# Tuning a nanobody against a Pseudomonadota thioesterase

The starting design is a 113-residue nanobody that sits across strands and neighbouring loops of a thioesterase from Pseudomonadota. All structures and binding outcomes here are computed, and none is measured.

Target sequence: MARIRLALPAQSLFQLTLPIRIQDINYGGHLSNSAILGLAHEARIAFLAQHGWQELNIEGCGIIMADAAIQFRAEAFHGEMLNISVGLMDAFEYGCDMFYRMVRESDAKEIALVKTALVFFDYGSRSKVAMPAAFASLIPG

Starting nanobody: DVQLVESGGGLVQPGGSLRLSCAASESLSGISLIAWYRQGPGEQRELVAVISRKGKSEYADSVKGRFTISRDNAKNMVYLLMSNLRPEDTAVYYCNRLYGGPWGQGTQVTVSS

Numbering runs sequentially along each chain, without an antibody scheme.

CDR1 and CDR2 gather around the target's acidic E105–E110 loop. Binder L33 nestles against target N83, V103, E105 and A108, while binder R53 forms a salt bridge with E105. In CDR3, L98 and Y99 use their backbones to hydrogen-bond to target Q15 and S12, respectively. Framework W103 adds a hydrogen bond to target Q11.

Each mutant is built on and compared with the current lead, initially this design. All changes are in the binder.

## G100->S

G100 in CDR3 only grazes target Q11, S12 and Q15. Serine is expected to help, and this mutant becomes the current lead.

S100 itself just brushes Q11 and Q15. Elsewhere, binder E58 gains contact with target K109, and binder Y99 trades target A10 for S85. Serine is less flexible than glycine, so it may act indirectly by settling the loop.

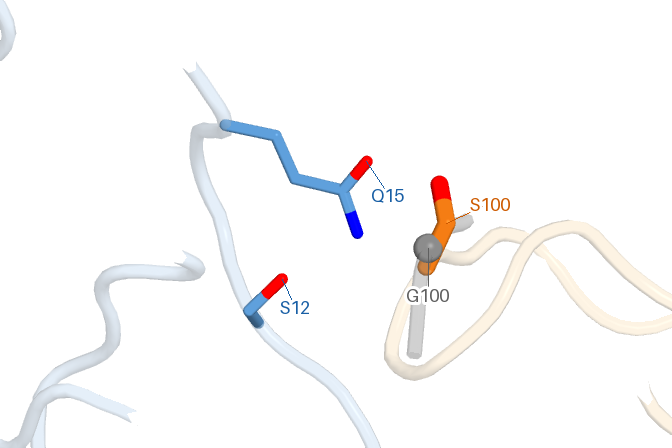
G100->S beside target S12 and Q15, with the old side chain gray, the new one orange and target residues blue. Each close-up shows one of several predicted models, with close polar atoms joined by dashes; some don't hold up in repeat predictions, and the text doesn't count them.

## K56->F, L98->M and S100->T

K56 in CDR2 rests against target D107. L98 touches target V103 and bonds through its backbone to Q15, while S100 skims Q11 and Q15. Together, the changes are predicted to be strongly deleterious and are dropped.

No reliable binding pose emerges. Removing a positive charge beside an aspartate could contribute, but no single change can be blamed.

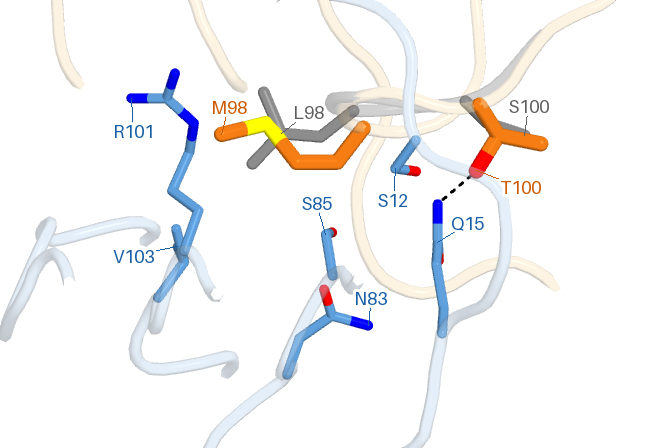
L98->M and S100->T near target S12, Q15 and V103.

## S32->A, S52->A and S100->G

In the current lead, S32 in CDR1 hydrogen-bonds to target E105, and S52 in CDR2 bonds to the backbone of target S106 and touches D107. S100 lies at the fringe, by Q11 and Q15. The combination is predicted to be neutral, so the current lead stays.

The alanines still meet E105 and D107, and G100 makes only glancing contact. The serine hydrogen bonds look dispensable, although opposing effects could be cancelling.

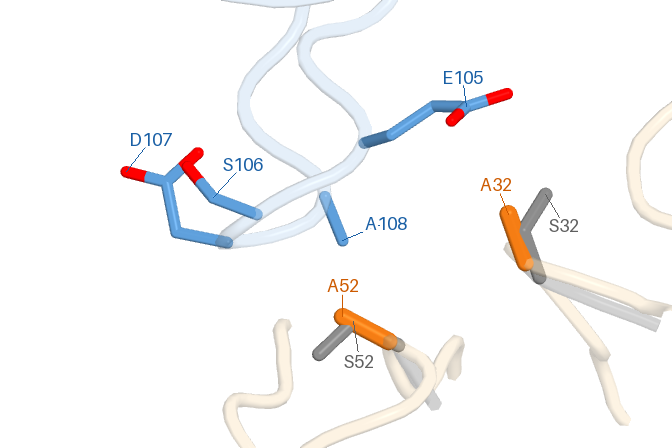
S32->A and S52->A along target E105–A108.

## S52->Y

S52 lies against target D107, with its hydrogen bond to the S106 backbone. Tyrosine is expected to hurt badly.

The nanobody can no longer be placed with confidence. Since alanine is tolerated here in combination, crowding by the aromatic ring is a likelier cause than the missing serine bond.

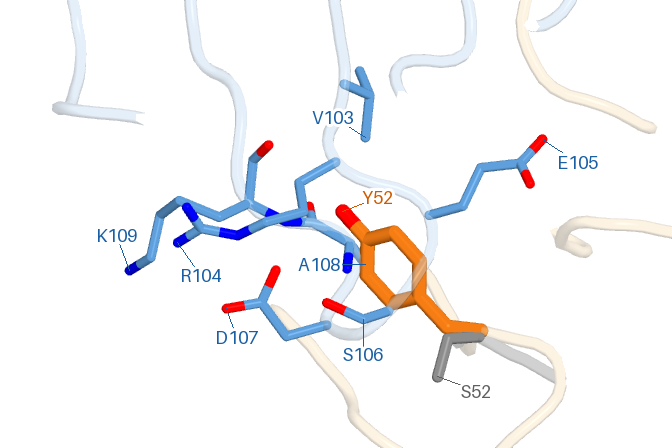
S52->Y laid onto the current lead's pose, with target V103–K109.

## L33->V

L33 in CDR1 spans target N83, V103, E105 and A108. Shortening it to valine is predicted to be very harmful.

There is no dependable pose to inspect. Valine is also hydrophobic, but it branches closer to the backbone and probably cannot cover the patch that leucine reaches.

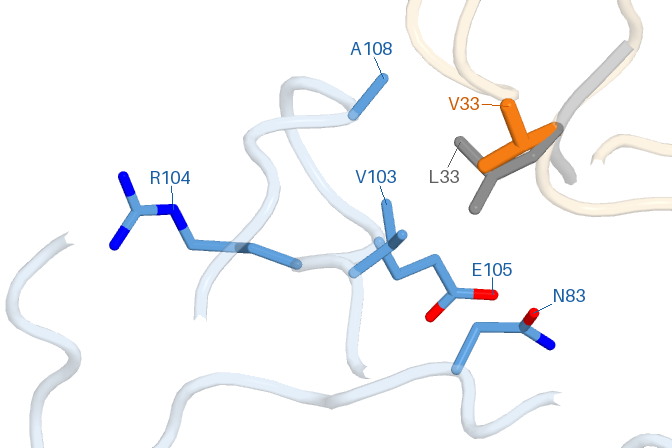
L33->V among target N83, V103, E105 and A108.

## S32->G

S32 touches target E105 and hydrogen-bonds to it. Removing the side chain is predicted to be highly deleterious.

The binding arrangement becomes uncertain. Unlike alanine, glycine has no beta carbon to rest against E105, and its flexibility may unsettle the neighbouring binder residue L33.

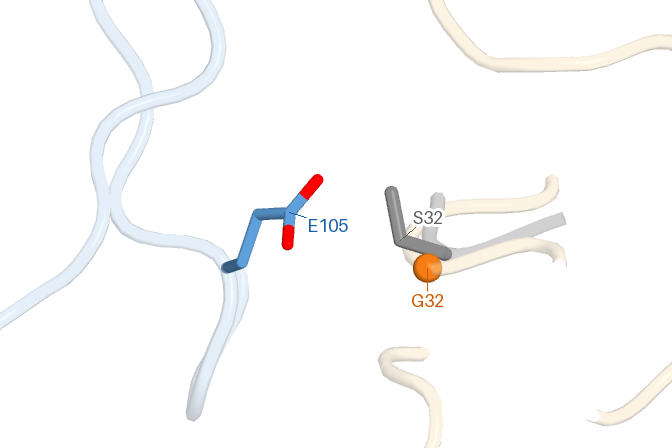
S32->G next to target E105.

## E58->Q

E58 in CDR2 contacts target A108 and K109, forming a salt bridge with the lysine. The amide is predicted to be beneficial, and the mutant becomes the current lead.

Q58 keeps both neighbours and hydrogen-bonds to the backbone of target D107, while binder S32 loses its hydrogen bond to E105. Glutamine has glutamate's reach but can donate a hydrogen bond and brings no negative charge to an acidic loop. That plausibly outweighs the lost salt bridge.

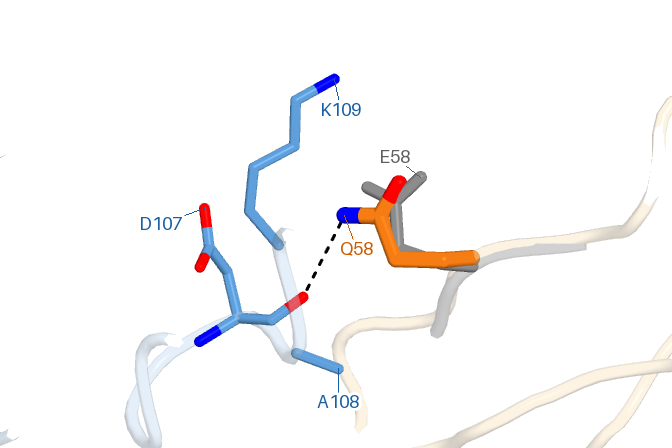
E58->Q with target D107, A108 and K109.

## S32->A

S32 now leans on target E105 without a hydrogen bond. On its own, alanine is predicted to be harmless, but it offers no clear gain and the current lead is unchanged.

A32 preserves the contact, suggesting that a small side chain is enough and the hydroxyl is optional.

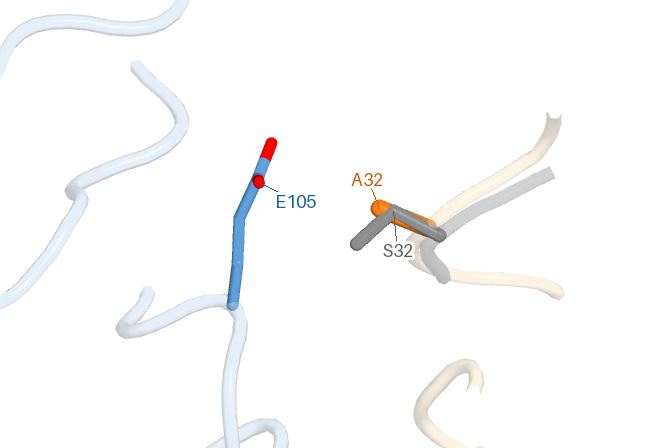
S32->A next to target E105.

## S32->K, L33->W and K56->Y

S32 meets target E105, L33 covers the patch around target V103 and A108, and K56 touches target D107. This set is expected to hurt severely.

It yields no trustworthy pose. Lysine might in principle pair with E105, but enlarging adjacent CDR1 residues may overfill the space. The individual effects cannot be separated.

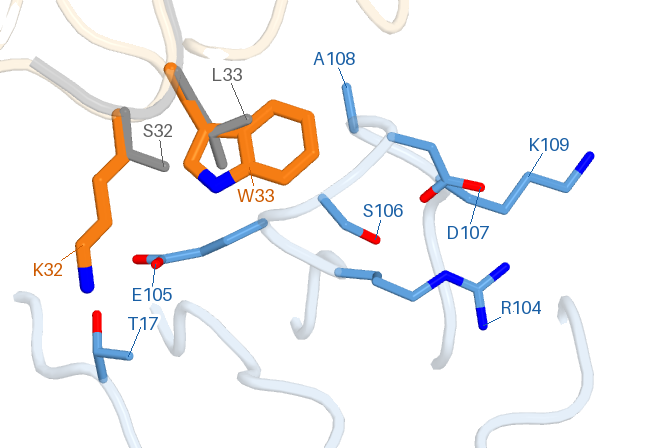
S32->K and L33->W laid onto the current lead's pose, with target T17 and R104–K109.

## S32->D

The serine's partner is again target E105. Aspartate here is predicted to be strongly harmful.

D32 still touches E105, putting negative charges side by side. With uncharged serine and alanine both accepted, repulsion is the likely explanation.

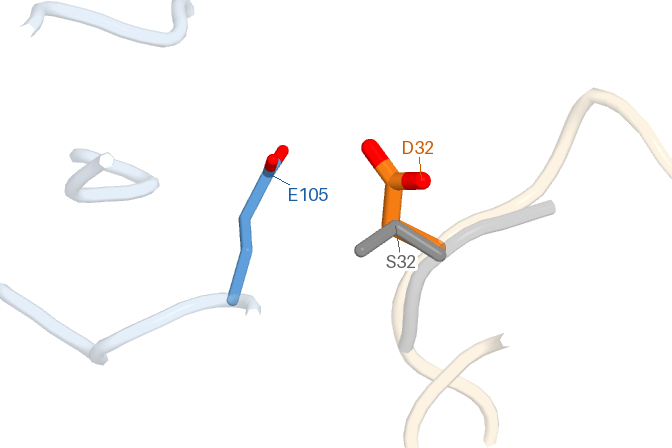
S32->D next to target E105.

## Y99->E

Y99 makes backbone hydrogen bonds with target S12, lies against S85 and R101, and hydrogen-bonds to R101 and E110. The change is predicted to be very deleterious.

E99 loses those contacts and bonds to target Q15 instead. Binder L98 loses its own bond to Q15, and binder Y37 picks up target A10. Rather than pairing with R101, the glutamate seems to disrupt how CDR3 is anchored.

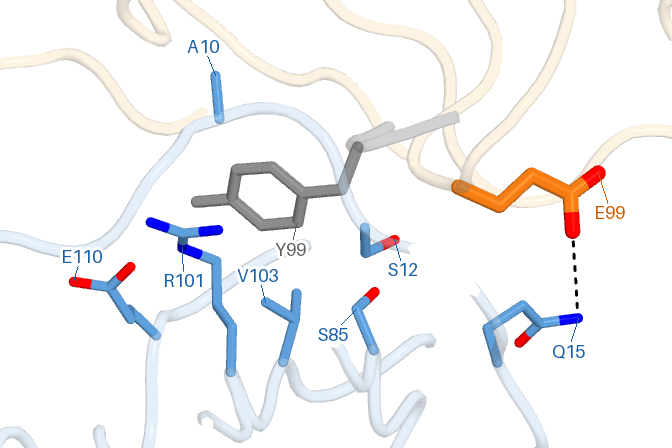
Y99->E amid target S12, Q15, S85, R101 and E110.

## S32->A, S52->A and S57->A

S32 touches target E105, and S52 contacts target D107 and bonds to the S106 backbone. S57 in CDR2 has no consistent partner. The alanines together are predicted to be helpful, and all carry forward into the current lead.

A32 and A52 stay against E105 and D107, without the S106 bond, and A57 just grazes D107. These contacts don't explain the gain. S57->A is never tested alone, so it cannot take the credit.

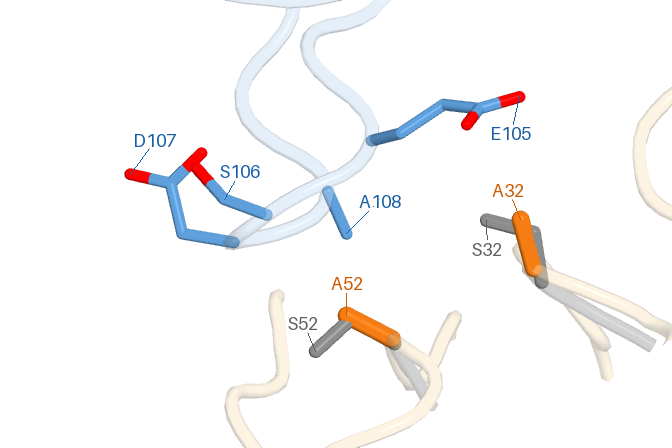
S32->A and S52->A beside target E105, S106, D107 and A108.

## V50->Y

V50 in CDR2 makes a nonpolar contact with target A108. Putting tyrosine there is expected to hurt a great deal.

Y50 keeps that contact and adds a hydrogen bond to the A108 backbone, but binder Q58 loses its D107 bond and K109 contact. The ring probably displaces a neighbour whose interactions are worth more than the new bond.

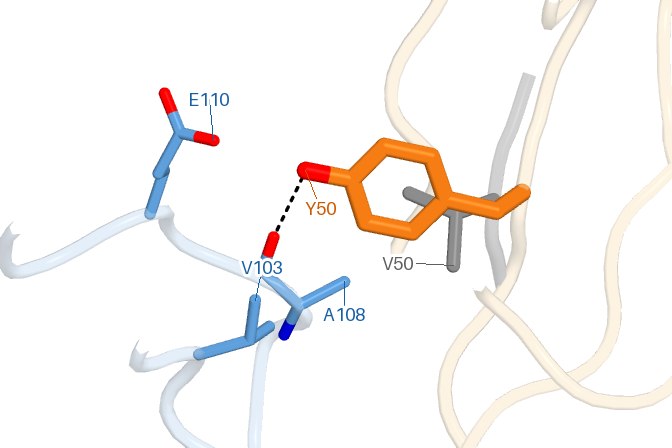
V50->Y near target V103, A108 and E110.

## Y99->M

In the current lead, Y99 holds target S12 through its backbone, rests on S85 and R101, and hydrogen-bonds to R101. Methionine is predicted to be highly harmful.

M99 retains the S12 bonds and touches target A10, Q11, S85 and R101, while binder Y37 also meets A10. The hydrogen bond to R101 is gone, however, and extra surface contact apparently cannot replace it.

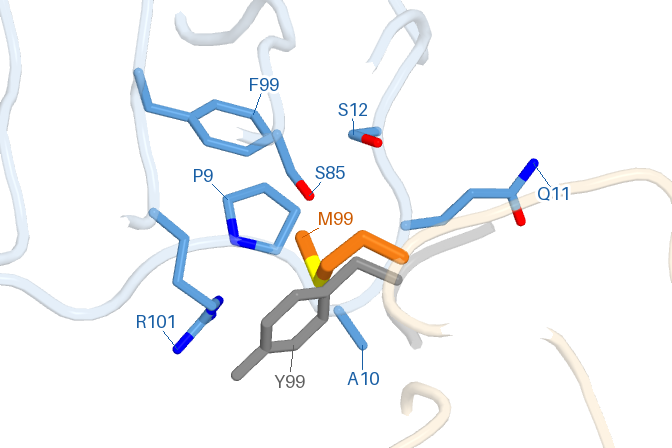
Y99->M with target A10, Q11, S12, S85 and R101.

## Q58->L

Q58 bonds to the backbone of target D107 and lies along A108 and K109. The swap is predicted to be severely deleterious.

L58 keeps only A108. Binder A52 also loses D107, and binder Y99 loses its S85 contact and R101 hydrogen bond. Leucine's side chain cannot hydrogen-bond, and without a polar tether here the whole nanobody may shift.

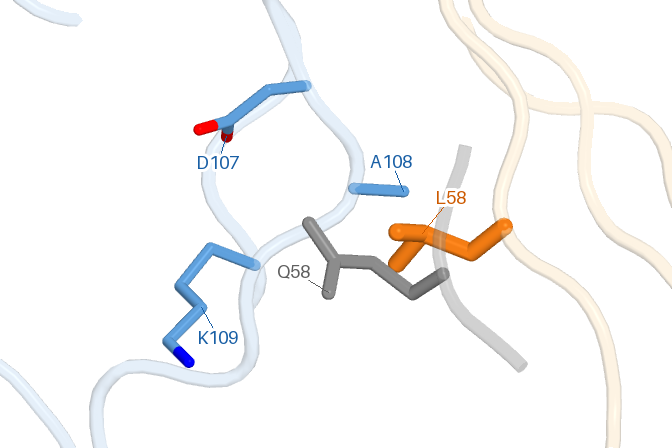
Q58->L beside target D107, A108 and K109.

## Q58->D

The same glutamine, reaching target D107, A108 and K109, now becomes aspartate. This is expected to hurt, though less than leucine.

D58 makes only faint contact with A108. It is probably too short to reach K109 as glutamate does, and it cannot donate glutamine's hydrogen bond.

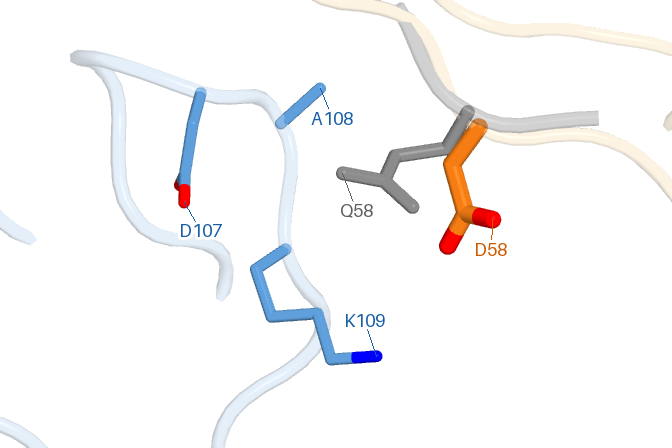
Q58->D beside target D107, A108 and K109.

## Y99->D

Y99 hydrogen-bonds to target S12 and R101 and touches S85. Aspartate is predicted to be neutral, so the current lead keeps tyrosine.

D99 preserves the S12 bonds, hydrogen-bonds to S85 and forms a salt bridge with R101. Binder Y37 again meets target A10. Tyrosine and aspartate both combine the S12 anchor with a polar link to R101, which may be what matters: methionine lacks the link, and glutamate, one carbon longer than aspartate, loses both.

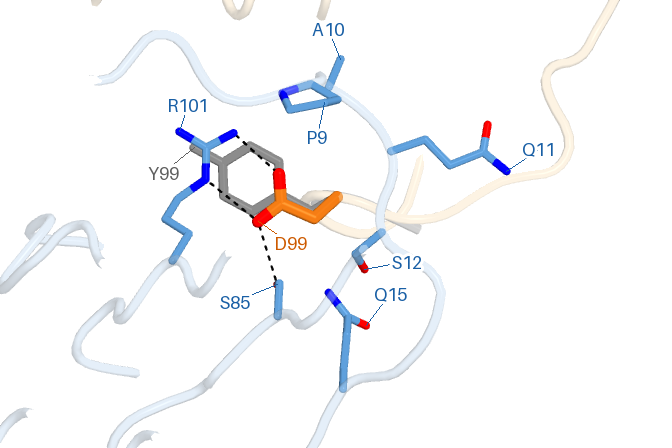
Y99->D among target S12, Q15, S85 and R101.

## The resulting design

The best design overall carries S32->A, S52->A, S57->A, E58->Q and G100->S. It is predicted to bind far better than the start, and its interface is modelled with confidence.

Final nanobody: DVQLVESGGGLVQPGGSLRLSCAASESLSGIALIAWYRQGPGEQRELVAVIARKGKAQYADSVKGRFTISRDNAKNMVYLLMSNLRPEDTAVYYCNRLYSGPWGQGTQVTVSS

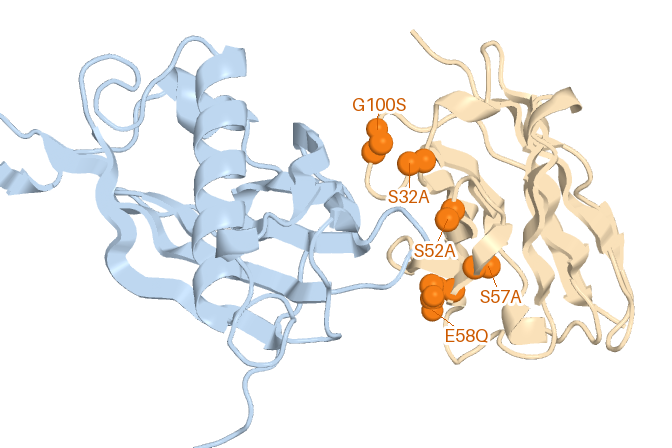
The final complex, with the target pale blue, the binder pale orange and side chains that differ from the start as orange spheres.

## What this target wants from a binder

Along the target's acidic loop, the predictions favor small, uncharged side chains at binder positions 32 and 52, leucine at 33 and compact valine at 50. At 58 they favor glutamine, which is long and polar enough to bond to the backbone of target D107. Alanine at 57 is supported only alongside the alanines at 32 and 52.

In CDR3, they favor keeping the backbone bonds from binder 98 and 99 to target Q15 and S12, with tyrosine or aspartate at 99 making a polar contact to target R101. Serine at 100 seems to contribute indirectly.

The predictions argue against tyrosine at 50 or 52, glycine or aspartate at 32, valine at 33, leucine or aspartate at 58, and methionine or glutamate at 99. Across this site, they favor matching a side chain's reach and hydrogen bonding to its partner over simply adding bulk or opposite charge.